# Reading a nanobody interface on a UPF0033 domain protein

The starting design is a 126-residue nanobody that sits against a strand and a neighbouring helix of its target, a UPF0033 domain-containing protein from Chloroflexota. All structures and binding effects here are model predictions, and experiments might show something different.

Target sequence: MDRRQSDRTYQLIGCPDFLSHRKGIPMALKQLDVRGEICPYPMMKTVQALKKLSPADQGLEVITDHAPALETIPTQAARLGYQATIEETGSPEWRITLTRS

Starting nanobody: QVQLVESGGGLVQAGGSLRLSCAASGRLSRRAAMGWFRQAPGKEREIVGAILSSGSFPYYADSVRGRVTISRDYAQNTVYLQMNSLKPEDTAVYYCAANQRRIISIGGGEEVYDYWGQGTQVTVSS

Predicted structure:
């Protein structure tokens, strides 16, 4: 079962939700776009976003173009109880999907 | 239609090295994600490592980090697992796995992989 809702959580920290950032996926996966960011910001923003998830949220979808995030984000997410998949969506661009274990 | 064939397994003394190969045939994309798994007797199958089509950041499990390297030959659509400093604990059947979605799981989620090889035995003598 695969459903989600998009949300740019790091955008909300520095750029409140007046960006009309919508997703058509019905299950509650928030979205976080950290493209253009480098260490430590992709990992830090991901951890912050995971901690803000409600119990109804199934997880977070992180879009990154920073290759070191492929190691740091899953490692930190696991400590918070989230499993990860990594999909290559460009070169260099990845989608890291974090879901509750 | 897709076949994965592992080779290069065998008997090796502790401290030695082996290189496993996984040749892909059929309609598997040269940009497919590929992974290596192993299953020791009486244990659950576990991830060894995985590589996306880019090859730029392969993932390695902690139990083997620093001792293994995954590489690809895109022209031959083959993935290699170079294993060094082998220990008796590395004794297992090693499996190659792949998917066409360019996706890998961290921590060994096998469900993302659609194709699996038959496995090759690696035995490390003490």
């Amino acid at each position: 079962m695969d459903r989600r809702q998009s949300d740019r959580t790091y955008q909300l920290i520095g750029c409140p939700d007046f960006l009309s950032h919508r997703k058509g996926i019905p299950m509650a996966l928030k979205q976080l776009d950290v493209r253009g960011e480098i260490c430590p910001y992709p990992m830090m923003k991901t951890v912050q976003a995971l901690k803000k998830l409600s119990p109804a949220d199934q997880g977070l979808e992180v879009i990154t173009d920073h290759a070191p995030a492929l190691e740091t984000i899953p490692t930190q997410a696991a400590r918070l109880g989230y499993q990860a998949t990594i999909e290559e969506t460009g070169s260099p661009e990845w989608r890291i999907t974090l879901t509750r274990s | 239609q897709v076949q994965l064939v592992e080779s290069g397994g065998g008997l090796v003394q502790a401290g030695g090295s082996l290189r496993l190969s996984c040749a892909a045939s059929g309609r598997l994309s040269r940009r497919a994600a590929m992974g290596w798994f192993r299953q020791a007797p009486g244990k659950e199958r576990e991830i060894v490592g995985a590589i996306l089509s880019s090859g730029s950041f392969p993932y390695y499990a902690d139990s083997v980090r620093g001792r293994v390297t995954i590489s690809r030959d895109y022209a031959q659509n083959t993935v290699y697992l170079q294993m060094n400093s082998l220990k008796p604990e590395d004794t297992a059947v090693y499996y190659c796995a792949a998917n066409q979605r360019r996706i890998i799981s961290i921590g060994g989620g096998e469900e993302v992989y659609d194709y699996w090889g038959q496995g090759t035995q690696v035995t490390v003598s003490s």

Residues are numbered sequentially along each chain, not by an antibody scheme, and every edit is in the binder.

The binder's CDR3 loop lies along the target strand, with Arg102, Ile104 and Ile106 forming backbone hydrogen bonds to target Glu88, Ile86 and Ala84, respectively. In CDR2, Leu52 rests against target Glu88, Ser53 and Ser54 hydrogen-bond to it, and Phe57 covers target Ala67, Pro68 and Leu70. Framework Arg65 forms a salt bridge with target Glu71. This design is the current lead until another improves on it.

## Design 1: S105M

With S105M applied, predicted binding to the target is enhanced. Ser105 in CDR3 only grazes target Ala84 and Thr85, whereas the longer methionine settles against target Gln83. Binder Ile104 also gains side-chain contact with target Ile86. The added packing plausibly outweighs the loss of a hydrogen bond from Ser54 to target Glu88 and of Ile103's contact with target Thr85. This design becomes the current lead.

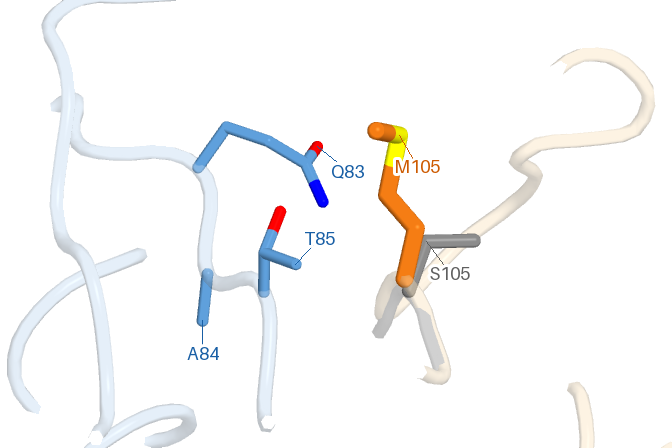
S105M beside target Gln83, Ala84 and Thr85, with the old side chain in gray, the new one in orange and target residues in blue. The close-ups each come from a single predicted structure, whose polar contacts are dashed; some don't hold up in repeat predictions, and the text doesn't count them.

## Design 2: A32S + M105I + I106L

Once A32S + M105I + I106L is in the sequence, predicted affinity is far lower. The model cannot place the binder reliably, so there are no new contacts to read. In the lead, Ala32 in CDR1 has no steady target contact, Met105 meets target Gln83, and Ile106 lies against target Pro74, Ala84 and Ile86. Any of the edits could be responsible, and none is kept.

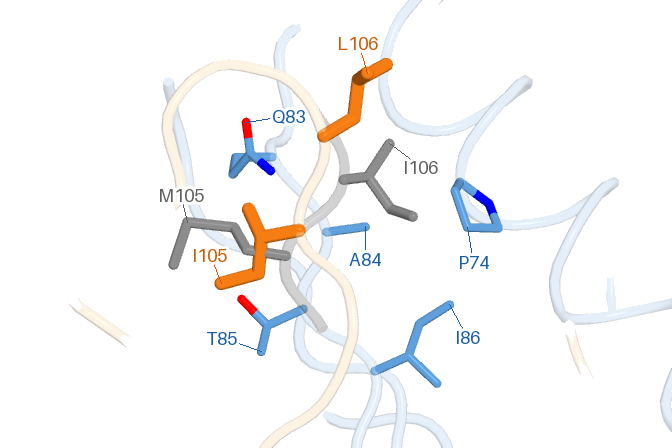
I106L and M105I laid onto the earlier pose, near target Pro74 and Gln83 through Ile86.

## Design 3: S56A + I103T + M105I

With S56A + I103T + M105I, affinity is expected to decrease. Ile105 reaches target Gln83 and Thr85, but the smaller Thr103 gives up isoleucine's packing against target Glu87. Ala56 in CDR2 remains peripheral. Binder Arg102 and Ile104 also lose their packing against target Glu88 and Ile86, suggesting a looser fit along the strand. The current lead stays.

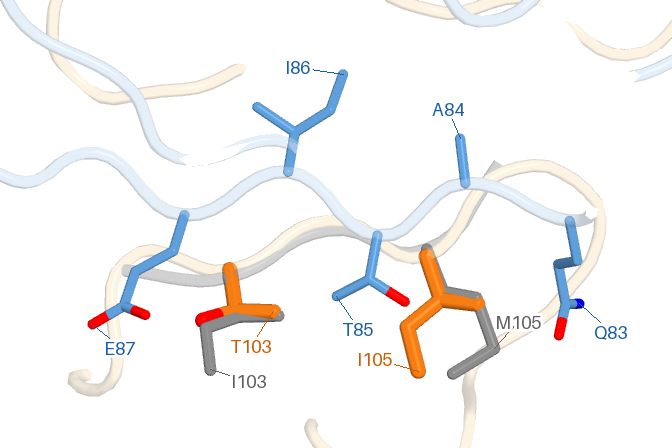
M105I and I103T along target Gln83 through Glu87.

## Design 4: F57Y + R101W + I106L

As a result of F57Y + R101W + I106L, computed affinity drops sharply, and no dependable binding arrangement emerges. Tyrosine adds a hydroxyl to a ring that sat against target Leu70 and Glu71. Tryptophan replaces a positive charge near target Glu87, and leucine reshapes the contact with target Pro74. These effects cannot be separated, and the edits are dropped.

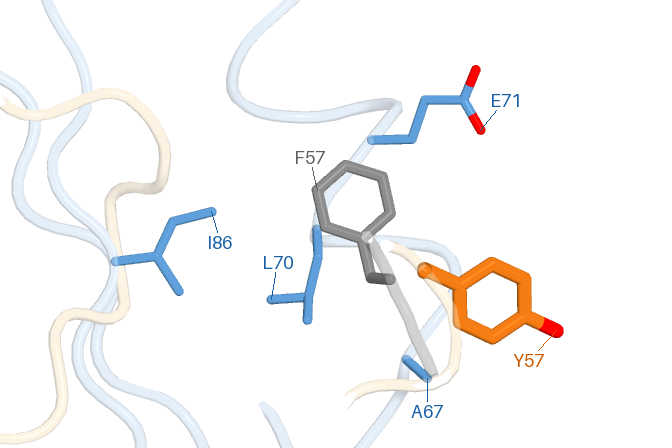
F57Y laid onto the earlier pose, near target Ala67, Leu70, Glu71 and Ile86.

## Design 5: S56A

From what the model says, S56A likely diminishes binding greatly. The binder no longer finds a clear position, although Ser56 only brushed target Ala67. That faint contact does not explain the result, and the lead keeps its serine.

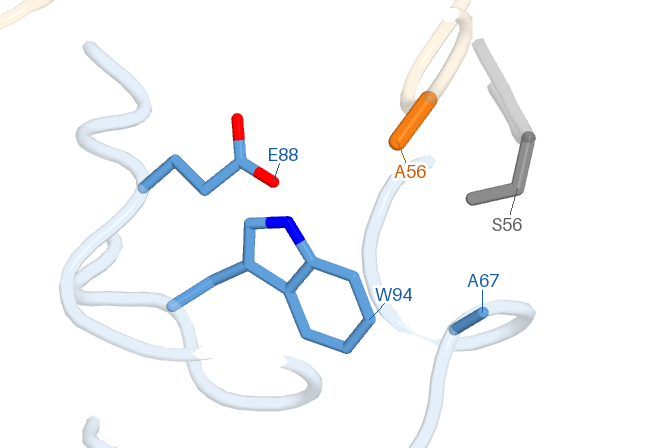
S56A laid onto the earlier pose, with target Ala67, Glu88 and Trp94.

## Design 6: Q100H + I103T + I106L

The prediction for Q100H + I103T + I106L is stronger binding to the target. Leu106 keeps the nonpolar contacts with target Pro74 and Ile86 and the backbone bond to target Ala84, though it loses a bond to target Gln83. Thr103 only skims the strand, and position 100 has no steady contact before or after. Binder Ser54 regains its hydrogen bond to target Glu88, which may help, while Ile104 loses its packing against target Ile86. No single edit earns the credit, and all three enter the current lead.

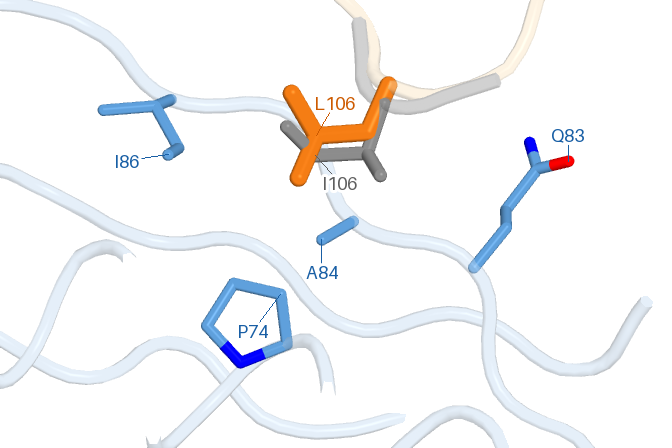
I106L among target Pro74, Gln83, Ala84 and Ile86.

## Design 7: S54N + S56T + F57M

With S54N + S56T + F57M applied, modelled binding is reduced. Asn54 trades serine's hydrogen bonds to target Glu88 for bonds to target Trp94 and the Gly90 backbone. Thr56 gains contact with target Leu70, but Met57 retains only target Glu71 from the patch that phenylalanine covered, losing Ala67, Pro68 and Leu70. The new contacts apparently do not repay those lost, and the lead is unchanged.

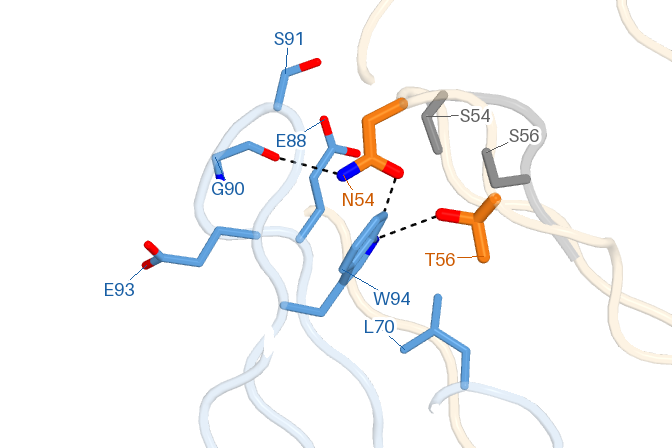
S54N and S56T near target Leu70, Glu88, Gly90 and Trp94.

## Design 8: L52M + S54P + F57Y

Once L52M + S54P + F57Y is in place, affinity is predicted to be much lower. The model settles on no trustworthy complex. Leu52 and Ser54 both engaged target Glu88, and proline has neither the hydroxyl nor the backbone NH that lets serine donate hydrogen bonds. That is a plausible cause, although the ring at position 57 also changes. The design is set aside.

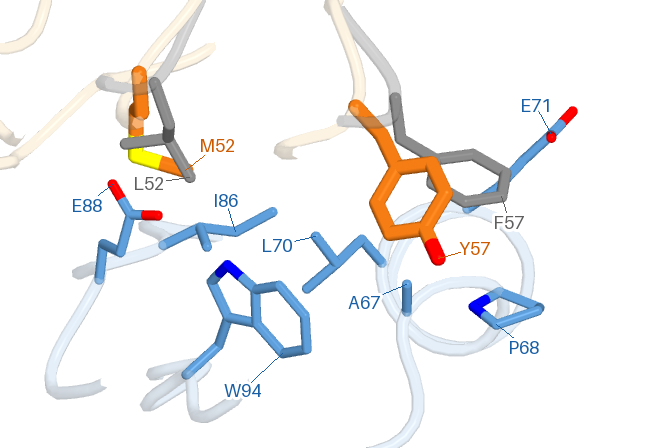
F57Y and L52M laid onto the earlier pose, near target Leu70, Glu71, Ile86 and Glu88.

## Design 9: S53F + F57S + T103R

With S53F + F57S + T103R, predicted affinity falls steeply. The binder adopts a different pose, in which Phe53 has no steady contact where serine bonded to target Glu88. Ser57 meets target Pro74 instead of the patch around Leu70. Arg103 does form a salt bridge with target Glu87, but this seems poor compensation for disrupting CDR2. The current lead stands.

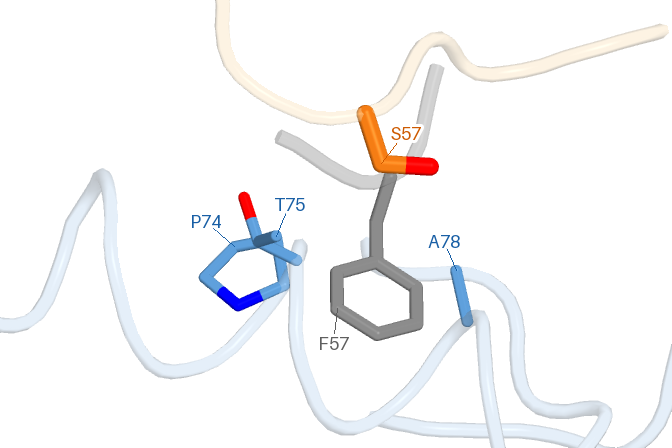
F57S with the old binder laid onto the new pose, near target Pro74, Thr75 and Ala78.

## Design 10: S53N + F57W + R101Y

As a result of S53N + F57W + R101Y, expected affinity decreases greatly, and the binder's placement becomes uncertain. Asparagine may not reproduce Ser53's bonding geometry at target Glu88, tryptophan may crowd the surface around target Leu70, and tyrosine removes the charge near target Glu87. None of these possibilities is isolated, and no edit is retained.

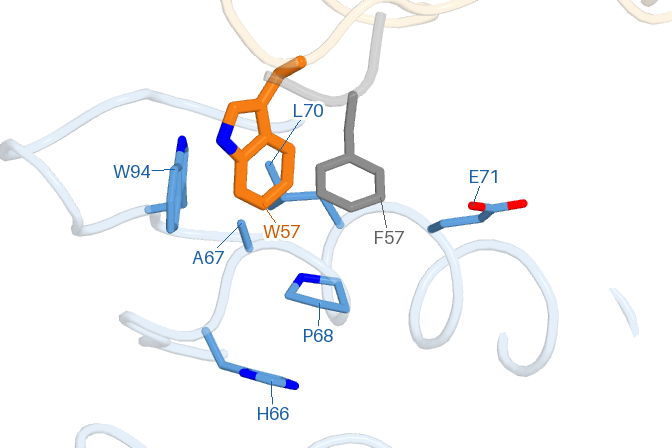
F57W laid onto the earlier pose, near target Ala67, Pro68, Leu70 and Glu71.

## Design 11: L52K + S54Y + S56I

From what the model says, L52K + S54Y + S56I likely weakens binding severely. No credible pose remains. Lysine might seem a natural partner for target Glu88, but it replaces a leucine that provided packing there, while both serines give way to much larger residues. Crowding and lost hydrogen bonds are reasonable suspects. The lead stays.

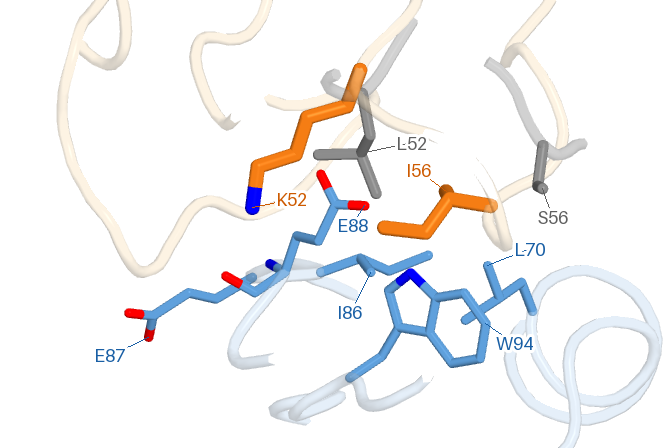
S56I and L52K laid onto the earlier pose, near target Leu70, Ile86, Glu88 and Trp94.

## Design 12: S56A

Applied to the current lead, S56A is predicted to weaken binding considerably. Ser56 lightly touched target Leu70, and alanine lightly touches Leu70 and Trp94. As in design 5, the contacts offer no explanation, and the edit is dropped.

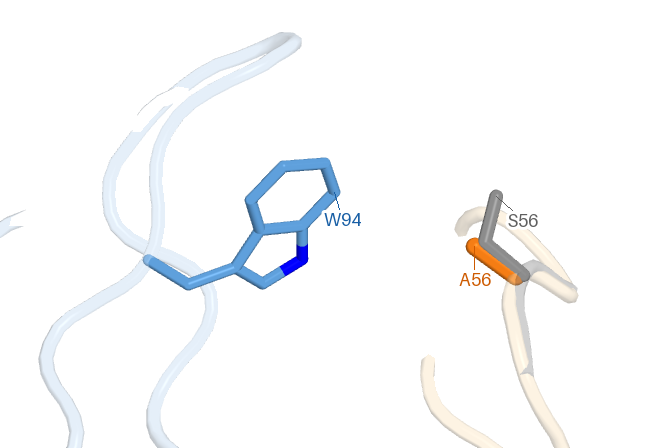
S56A with the old binder laid onto the new pose, beside target Trp94.

## Design 13: R31N + S56A + P58T

With R31N + S56A + P58T applied, predicted binding is enhanced. Positions 31 in CDR1 and 58 in CDR2 have no steady target contact before or after, and Ala56 just grazes target Trp94. Binder Phe57, however, leaves target Ala67 and Pro68 and gains target Ile86. Replacing the rigid proline next door may let the ring reseat, though this is not tested separately. S56A fared badly alone, so its effect evidently depends on the accompanying edits. This design becomes the current lead.

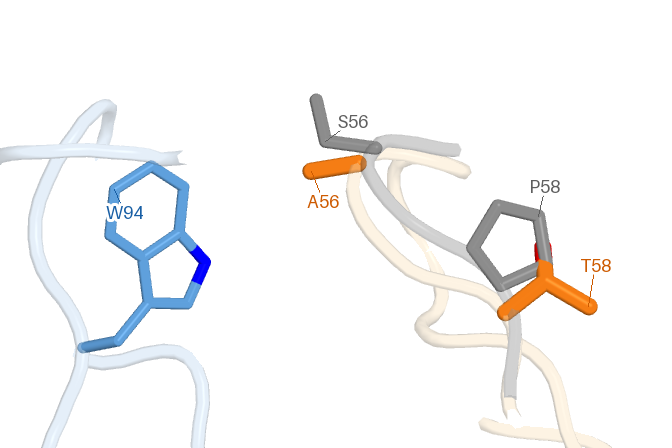
S56A and P58T, with target Trp94.

## Design 14: M105I

Once M105I is in the sequence, computed affinity is far lower, with no well-defined complex. Met105 now makes only glancing contact with target Gln83, Ala84 and Thr85. Isoleucine's branch near the backbone may suit this loop poorly, but it did allow a pose in design 3, so a simple clash is doubtful. Methionine stays.

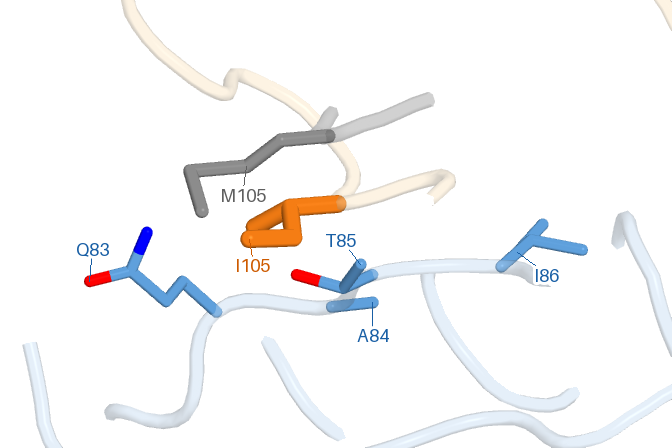
M105I laid onto the earlier pose, along target Gln83 through Ile86.

## Design 15: A32S

With A32S, affinity is expected to decrease sharply, and the model loses track of where the binder sits. Ala32 has no steady target contact, so any effect is probably indirect, perhaps through the way the loops are supported. The edit, also present in design 2, is not kept.

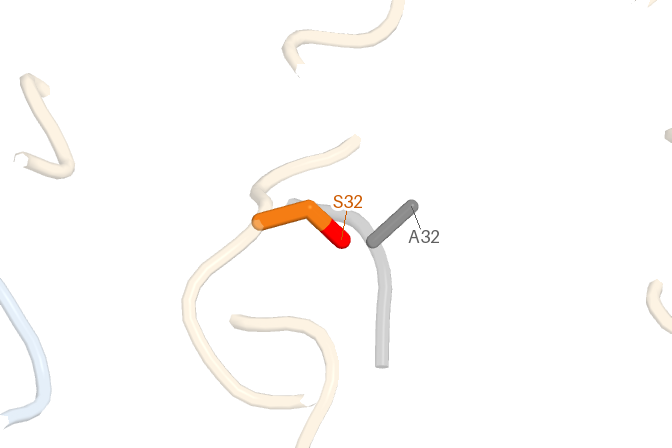
A32S laid onto the earlier pose, with no target residue close enough to draw.

## Design 16: S54N + F57Y + T103S

As a result of S54N + F57Y + T103S, modelled affinity falls a long way. No convincing pose is found. The edits alter Ser54's bonding to target Glu88, add a hydroxyl to the ring lying against target Leu70, Glu71 and Ile86, and trim the lightly engaged Thr103. The CDR2 edits are the likelier causes, since they disturb firmer contacts. The lead is unchanged.

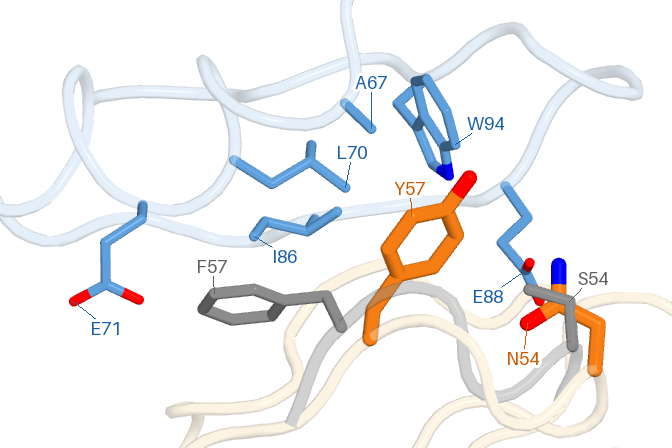
F57Y and S54N laid onto the earlier pose, near target Leu70, Glu71, Ile86 and Glu88.

## Design 17: R30S

From what the model says, R30S likely has little effect on binding. Neither arginine nor serine at this CDR1 position makes steady contact with the target, which fits the result. With no clear gain, the lead keeps Arg30.

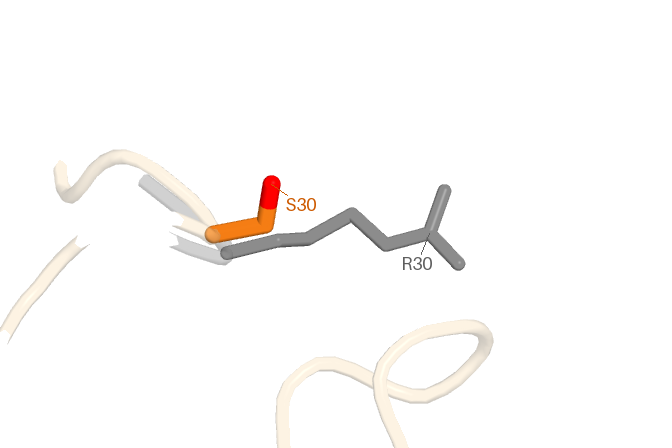
R30S, with no target residue close enough to draw.

## Design 18: S54Y

The prediction for S54Y is much weaker binding. Ser54's hydrogen bonds to target Glu88 disappear, tyrosine finds no steady partner, and the pose shifts. Binder Ser53 gains a bond to target Trp94, evidently too little to compensate. This lone edit suggests that position 54 needs a compact hydrogen-bond donor, consistent with the asparagine and proline designs. Serine stays.

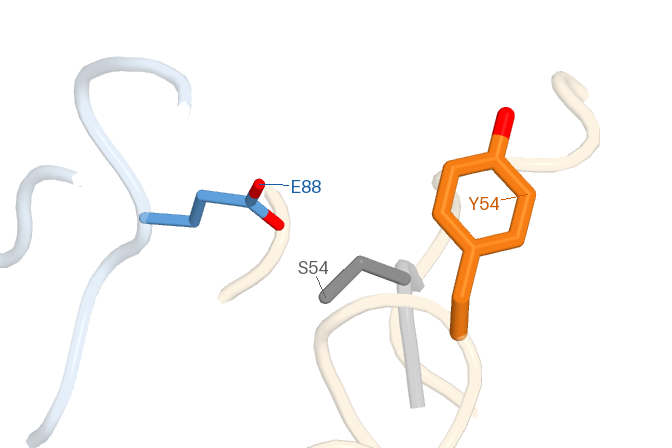
S54Y, with target Glu88.

## Design 19: R101S + I104V + L106N

With R101S + I104V + L106N applied, predicted binding is greatly reduced, and the complex cannot be modelled with confidence. Polar asparagine is probably a poor replacement for Leu106 against target Pro74 and Ile86. Valine could in principle keep Ile104's backbone bond to target Ile86, while serine removes the charge near target Glu87. The cause is not isolated, and the edits are discarded.

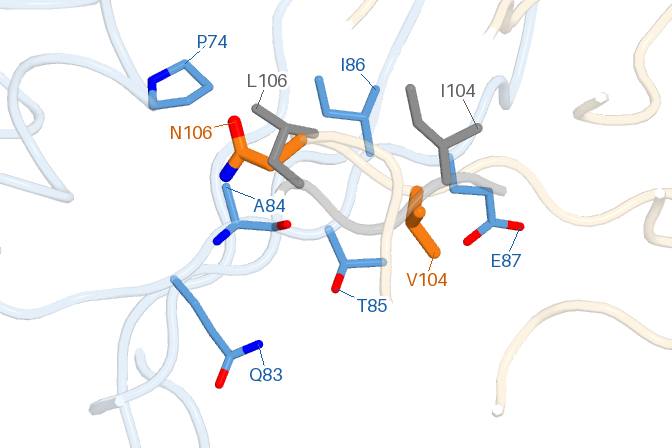
L106N and I104V laid onto the earlier pose, near target Pro74 and Gln83 through Glu87.

## The resulting nanobody

The best overall is design 13, which carries R31N + S56A + P58T + Q100H + I103T + S105M + I106L. Its predicted binding is far better than that of the start, and its interface is modelled with confidence.

Final nanobody: QVQLVESGGGLVQAGGSLRLSCAASGRLSRNAAMGWFRQAPGKEREIVGAILSSGAFTYYADSVRGRVTISRDYAQNTVYLQMNSLKPEDTAVYYCAANHRRTIMLGGGEEVYDYWGQGTQVTVSS

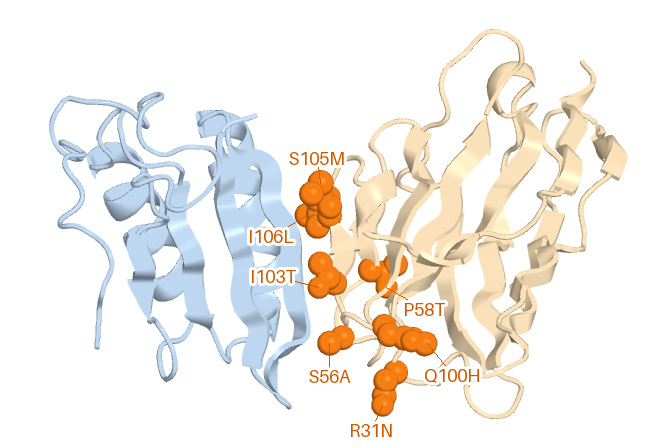
The whole final complex, with the target in pale blue, the binder in pale orange and side chains that differ from the start as orange spheres.

## What this target wants from a binder

The predictions favor a CDR3 that pairs with the target strand, with the backbones of binder Arg102, Ile104 and Leu106 bonding to target Glu88, Ile86 and Ala84. Position 106 suits a nonpolar side chain, leucine or isoleucine, against target Pro74 and Ile86. At position 105, methionine is favored over serine or isoleucine.

In CDR2, they favor small hydrogen-bond donors around target Glu88, supplied by Ser53 and Ser54, with Leu52 resting against target Ile86 and Glu88. Phe57 provides a nonpolar ring across target Leu70, Glu71 and Ile86. Every design that replaced one of these residues fared worse, although only position 54 was tested alone.

The predictions argue against bulk at binder positions 53 and 54, against serine at 32, and against alanine at 56 without its accompanying edits. They also discourage giving up the bonds to target Glu88 for new polar contacts nearby. Even residues away from the interface call for care, since position 30 tolerates serine and position 32 does not.